# Editing a minibinder against a Serratia ABC transporter ATP-binding protein

The target was an ABC transporter ATP-binding protein from Serratia.

Target sequence: MLHALEIAPLAQKNINQISGGELQMCYFAKALVADPDVMILDEPESNLDFYNQAKMIEMLWRLAKERQMTIVLNTHFLNYAERISDKCLLMAKRQSLFGVKSAVLQEDILERYFRVPVRKCRYEHQGASEETFIIALRNLA

Starting binder: SEDEEDEADEEDLAELVEEVRDVLRRERRGEKRSAIIVIFGEWKLSDLLLGLLARLARDDDIRAVFVFRRRDDDDEYRLLLYVVRRR

Co-folded model of the target and the binder:
């Protein structure tokens, strides 16, 4: 088992000369061939433009719903955490909070953990009301 | 202190592992469950994910795969695929 893991990193160094988005899609395809129960992703959106980020996030959501796959990922984008998560683990240097999305992703909790004001906003998209979080900057005027 | 931070990290890892195992146990009972667990924050997230992989790799009932971003000796990113197969 660990021997397969050792071979994969060496092979991937030669592939690193293709575009980041193409490389990540190749990694997803290889991961799906393994037919895993759990897929663990470390900043899967990193180094992708917005178009490929959206494609990646939508694919992960579909994998969970259609193939009943458990997906664990970290991200720096609060909107992705809000849009697709079932449960969230909020991590700060001396505090953490784990629970269902609605219990964790709240304005007061996010402000306390990350020391910035955060506001939930609603918007319409394709006939549906959706929500996201934004950093509520102080008056810039 | 670093000792308090290490204890908190271990508690978070244990909680995450237990949650993943609980989701998988529900699926084995025929319950149609899937879970997307998102870790959001500023502290040691890659180390937490690696710890999760290591704990799941010891479980004979779980097939896990890891798509990991790793810095090399020059602090450049590399994409790594780790595949853990059950027996």
């Amino acid at each position: 088992m660990l021997h397969a893991l050792e071979i994969a990193p060496l092979a991937q160094k030669n592939i690193n000369q293709i575009s980041g988005g193409e490389l990540q899609m190749c990694y997803f395809a290889k991961a799906l061939v393994a037919d895993p129960d759990v897929m663990i992703l470390d900043e899967p959106e990193s180094n992708l433009d917005f178009y490929n980020q959206a494609k990646m996030i939508e694919m992960l959501w579909r994998l969970a719903k259609e193939r009943q796959m458990t997906i664990v990922l970290n991200t720096h984008f609060l909107n992705y955490a809000e849009r697709i998560s079932d449960k969230c683990l909020l991590m700060a240097k001396r505090q953490s909070l784990f629970g269902v999305k609605s219990a964790v992703l709240q304005e007061d909790i996010l402000e306390r953990y990350f020391r910035v004001p955060v506001r939930k906003c609603r918007y319409e998209h394709q006939g549906a009301s959706e929500e996201t979080f934004i950093i509520a900057l102080r008056n810039l005027a | 202190s670093e000792d308090e931070e290490d204890e908190a990290d271990e508690e978070d890892l244990a909680e995450l592992v237990e949650e993943v195992r609980d989701v998988l146990r529900r699926e084995r009972r025929g319950e149609k469950r899937s879970a997307i667990i998102v870790i959001f924050g500023e502290w040691k997230l890659s180390d937490l994910l690696l710890g999760l992989l290591a704990r799941l790799a010891r479980d004979d009932d779980i097939r896990a795969v890891f798509v990991f971003r790793r810095r090399d000796d020059d602090d450049e990113y590399r994409l790594l695929l780790y595949v853990v197969r059950r027996r």

Every structure and outcome here reflects a computed prediction of the interface, not a laboratory measurement.

## Step 1: L24A, F66L

Binder L24, in helix 1, rested against target V38, and F66, in strand 2, against target I40. With both edits, predicted affinity rose, and this became the working design. A24 only grazed target V38 and T70, L66 kept the I40 contact, and binder V23 and E27 reached target T70 and Q68. Smaller side chains may have let helix 1 settle closer.

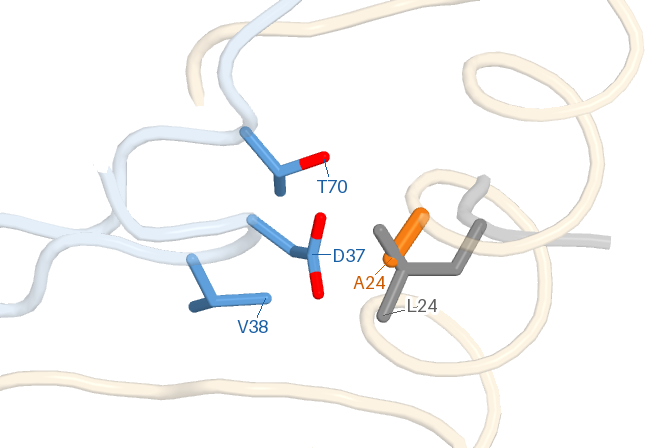
L24A beside target D37, V38 and T70, with the old side chain gray, the new orange and target residues blue. Each close-up shows one of several predicted models, with close polar atoms joined by dashes; the description keeps to bonds found in a majority of the models.

## Step 2: I36S, L45N, E76L

In strand 1, binder I36 nestled among target W61, A64, I84 and S85. L45, in helix 2, met target N74 and M91; E76, in strand 3, had no steady partner. The variant underperformed the working design in predicted binding and was dropped. S36 lost target W61 and A64, and N45 lost M91, suggesting that polar replacements gave up useful hydrophobic burial.

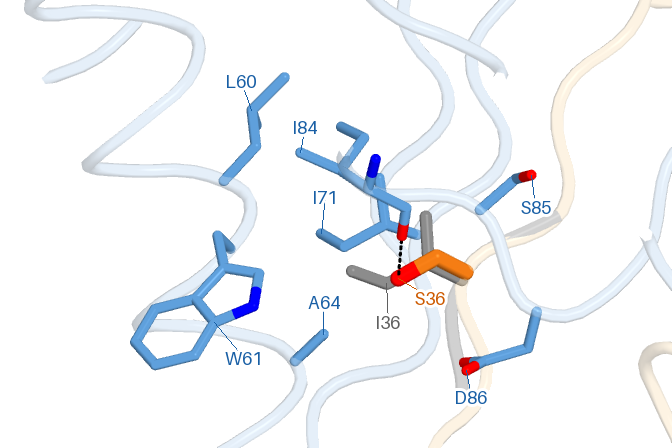
I36S among target W61, A64, I84 and S85.

## Step 3: W43E, L52Y, Y77I

Binder loop residue W43 lay against target A92 and K93, and L52, in helix 2, against I40 and V72. Y77, in strand 3, brushed target L23 and Y27. The edits seemed to hurt modelled binding badly and were discarded. The binder shifted: E43 only grazed target K93, Y52 had no steady contact, and I77 brushed N47. Losing two packing sites probably contributed.

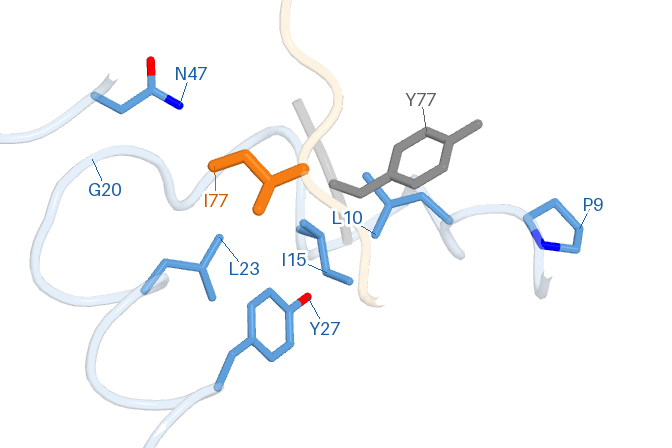
Y77I near target L23, Y27 and N47.

## Step 4: A35M, F40K

In strand 1, binder A35 made backbone hydrogen bonds to target I71 and D86. F40 contacted target T75, L78, L90 and F114 while pairing with the L89 and M91 backbone. Computed binding was far weaker, so the working design stood. M35 lost the bond to target I71, and K40 touched only H76. A charge likely suited this hydrophobic pocket poorly, although A35M may share the blame.

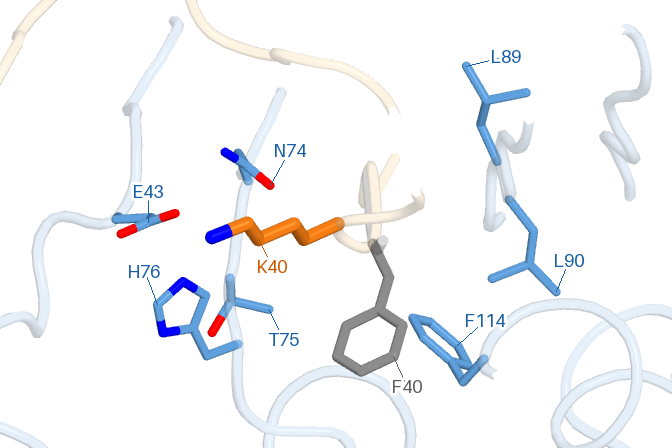
F40K among target T75, H76, L90 and F114.

## Step 5: E27V, A35Q, I39V

Binder E27, in helix 1, touched target Q68, and A35 bonded to I71 and D86. I39, in strand 1, contacted target V72, N74 and L89. With these edits, predicted affinity rose, and all were carried forward. V27 kept target Q68, Q35 kept the I71 bond, and V39 exchanged V72 for M91. Valine may have fitted better at 39, but no edit was tested alone.

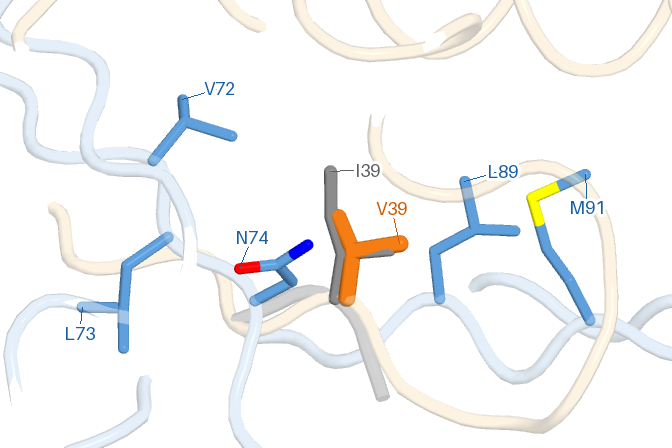
I39V among target V72, N74, L89 and M91.

## Step 6: R28Y, R33L

Binder R28, in helix 1, formed a salt bridge with target D37, and loop residue R33 made a backbone hydrogen bond to target Q68. The variant's predicted binding paralleled the working design, which was retained. Both interactions disappeared, suggesting neither was essential.

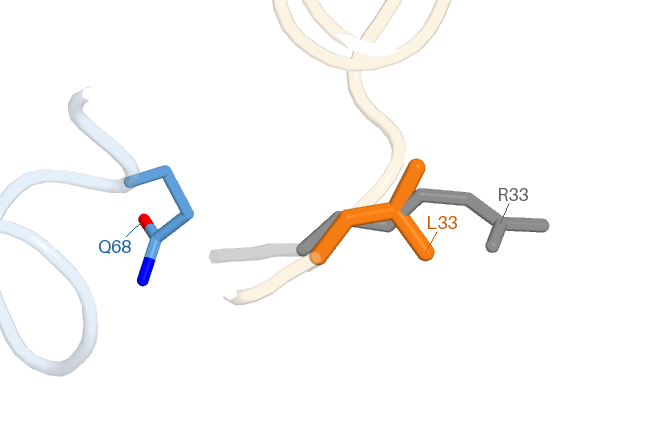
R33L beside target Q68.

## Step 7: Q35N, E42W

Binder Q35 and loop residue E42 paired with the backbone of target I71 and M91, respectively. The edits seemed neutral for modelled binding and were not kept. N35 added target T70 and D86, while W42 reached A92, K93, Y113 and F114. Losses elsewhere, including binder V39's bond to target T75, may have offset these gains.

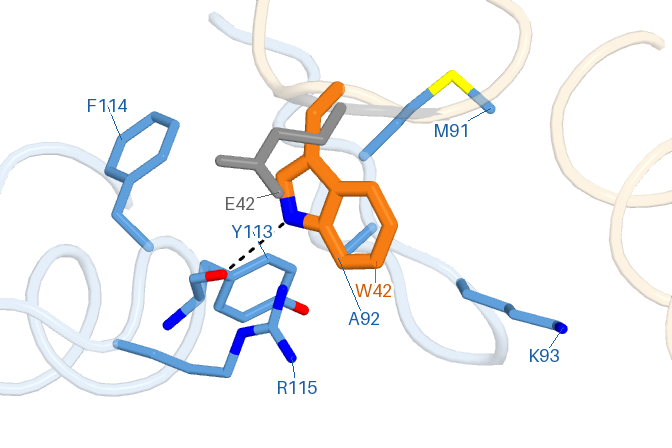
E42W near target A92, K93, Y113 and F114.

## Step 8: S34D, V39W, R63N

Binder loop residue S34 touched target A64 and K65, and V39 touched N74, L89 and M91. R63, in strand 2, formed a salt bridge with target D35. Computed binding was weaker, and the edits were dropped. D34 sat near target D86, N63 lost the salt bridge, and W39 traded target M91 for V72. Repulsion between the aspartates and the missing charge pair were plausible causes.

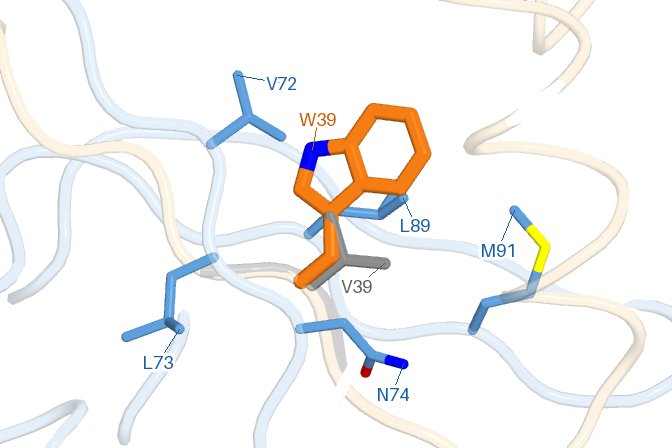
V39W among target V72, N74, L89 and M91.

## Step 9: I36V, Y77D

Binder I36 contacted target W61, A64, I84 and S85, while Y77 skimmed N47. With these edits, predicted affinity stayed about level, and the working design stood. V36 lost target W61 and A64, and D77 had no steady partner. Serine had lost the same contacts in step 2, so that setback may have reflected its polarity or the accompanying edits.

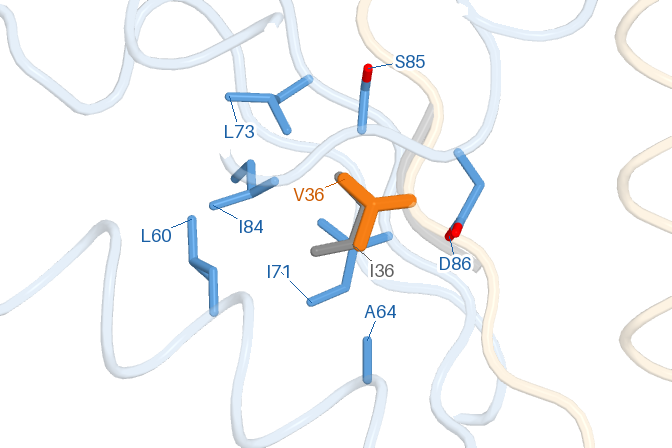
I36V near target A64, I84 and S85.

## Step 10: E7D, R33D, L50F

Binder E7 and L50, in helices 1 and 2, lacked steady target contacts; R33 bonded to target Q68. The variant roughly matched the working design in predicted binding and was set aside. D7 and F50 remained unengaged and D33 grazed target Q68, again suggesting a dispensable bond.

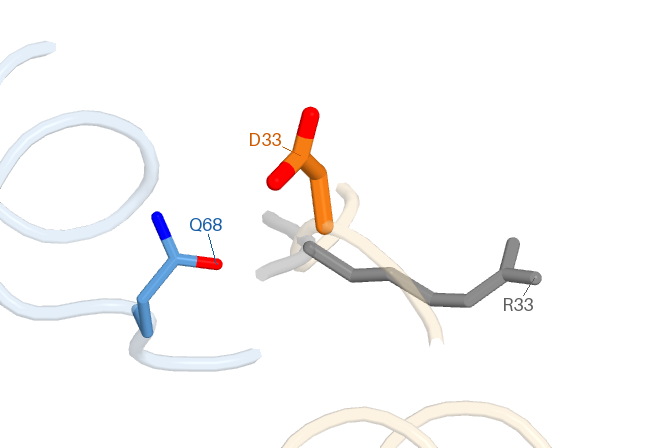
R33D beside target Q68.

## Step 11: I62L, Y77M

Binder loop residue I62 lightly touched target D37 and V38, as Y77 did N47. The edits seemed to leave modelled binding unchanged and were not adopted. L62 settled against target D37, and M77 brushed I15 and N47, probably burying too little surface to matter.

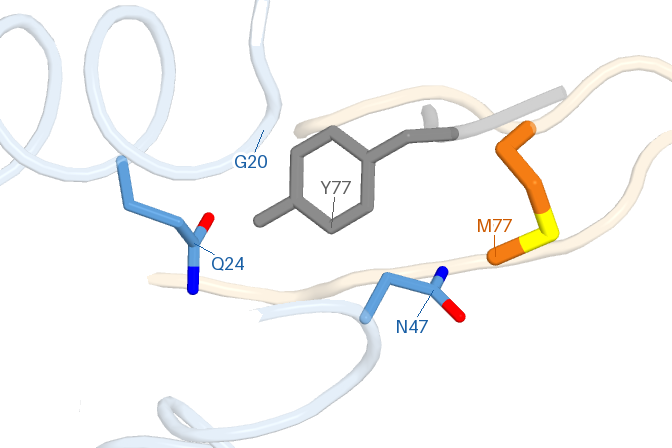
Y77M near target G20, Q24 and N47.

## Step 12: I37W, V38L, E42L

In strand 1, binder I37 contacted target V72, K87 and F98, and binder V38 contacted L73, A81 and S85. E42 paired with target M91. Computed binding was far weaker, and the variant was discarded. All three positions kept their backbone bonds, but L38 lost target L73, and binder E19 lost its packing against K87. Extra bulk may have crowded the strand, though these modest changes hardly explained so large a drop.

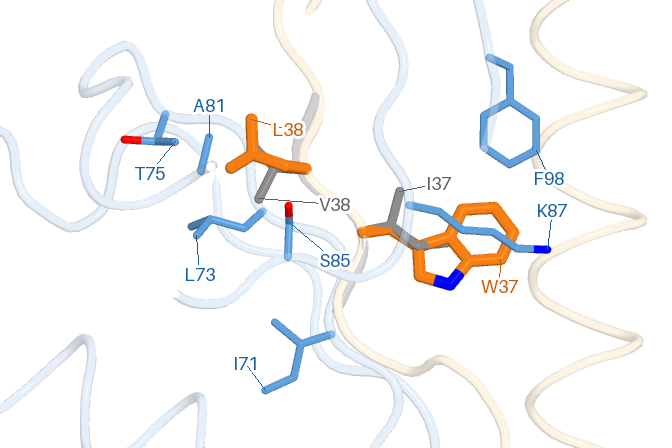
V38L and I37W among target L73, A81, S85, K87 and F98.

## Step 13: R28M, R69S

Binder R28 paired its charge with target D37, while R69, in strand 2, skimmed D42, E43, S46 and N47. With both edits, predicted affinity held about steady, leaving the working design in place. M28 leaned on target D37, and S69 made only glancing contacts. Neither arginine appeared essential.

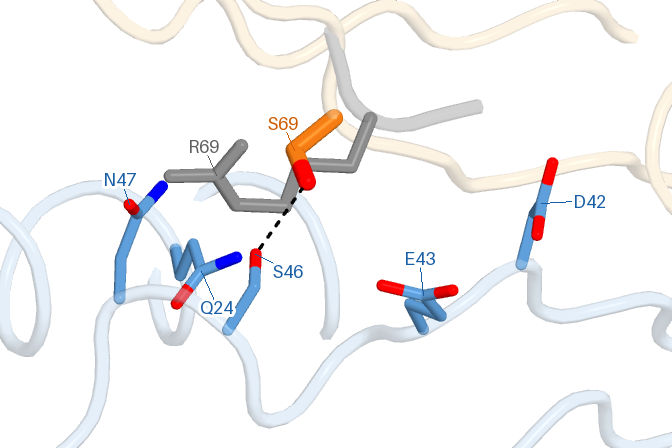
R69S near target D42, E43, S46 and N47.

## Step 14: E5A, S46A

Binder E5, in helix 1, touched target K93, and binder S46, in helix 2, hydrogen-bonded to target D42. The variant's predicted binding was comparable to the working design's, and it was not kept. Both alanines merely grazed those partners. Such polar contacts may have offered little over contact with water.

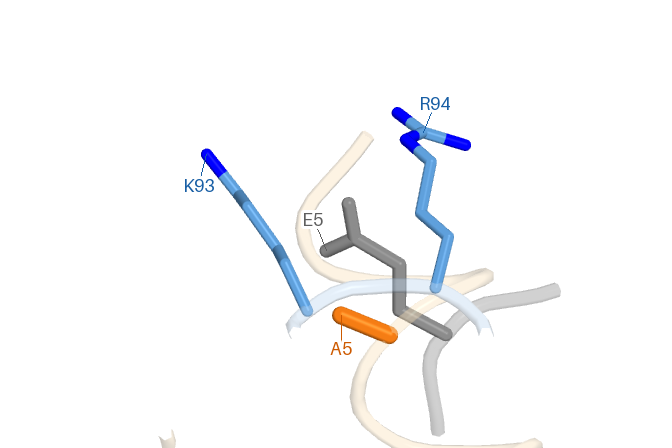
E5A beside target K93 and R94.

## Step 15: E42L, L66D

Binder E42 paired with target M91, and L66 rested on target I40. The edits seemed to hurt modelled binding and were dropped. L42 added target A92 and F114, but D66 lost I40, and neighbouring V67 lost its backbone bond to target D42. A charge at 66 probably disturbed strand 2, although E42L, also present in step 12, could not be cleared.

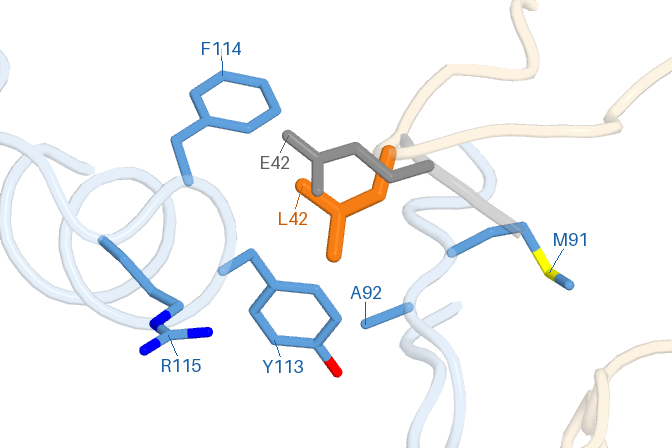
E42L near target M91, A92 and F114.

## Step 16: R28N, L52F

Binder R28 bridged to target D37, and L52 contacted target I40 and V72. Computed binding was weaker, so the working design stood. N28 grazed target D37, F52 lost V72, and the binder shifted, with F40 losing target C88, L105 and L110. Because other replacements at 28 were tolerated and L52Y also accompanied a shift, the aromatic ring at 52 was the likelier cause.

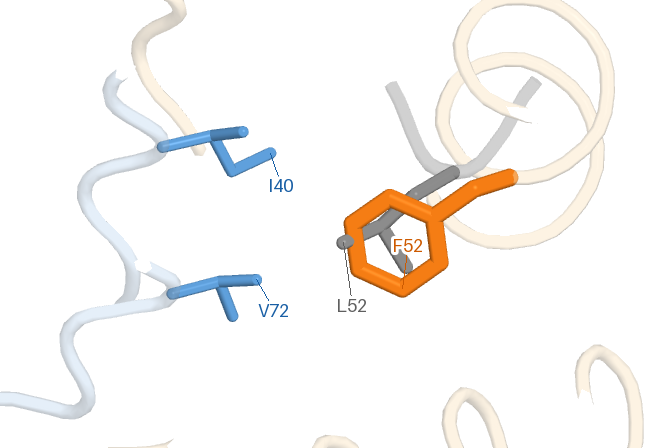
L52F beside target I40 and V72.

## The resulting design

The best design came from step 5 and carried L24A, E27V, A35Q, I39V and F66L. It was predicted to bind far better than the starting binder, with a confidently modelled interface.

Final sequence: SEDEEDEADEEDLAELVEEVRDVARRVRRGEKRSQIIVVFGEWKLSDLLLGLLARLARDDDIRAVLVFRRRDDDDEYRLLLYVVRRR

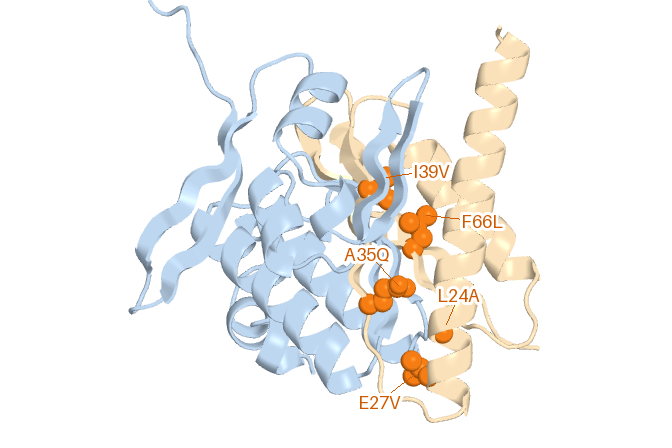
The final complex, with the target pale blue, the binder pale orange and side chains differing from the start as orange spheres.

## What this target wants from a binder

The predictions favored a binder whose strand 1 paired with two target strands, around I71–T75 and K87–M91, while strand 2 paired with target D37–D42. Binder positions 36–39 suited compact, branched hydrophobic residues, namely isoleucine or valine. Phenylalanine at 40 filled the pocket lined by target L78, L90 and F114. Binder leucines 52 and 66 covered target I40, while W43 and L45 covered the region around M91.

Binder positions 5, 28, 33, 46, 69 and 77 tolerated substitutions without predicted gain. Although grouped edits left individual causes uncertain, the predictions favored avoiding charges at binder 40, 43 and 66, an acid at 34 beside target D86, polar residues at 36 and 45, aromatic rings at 52, and bulky replacements along 37–39.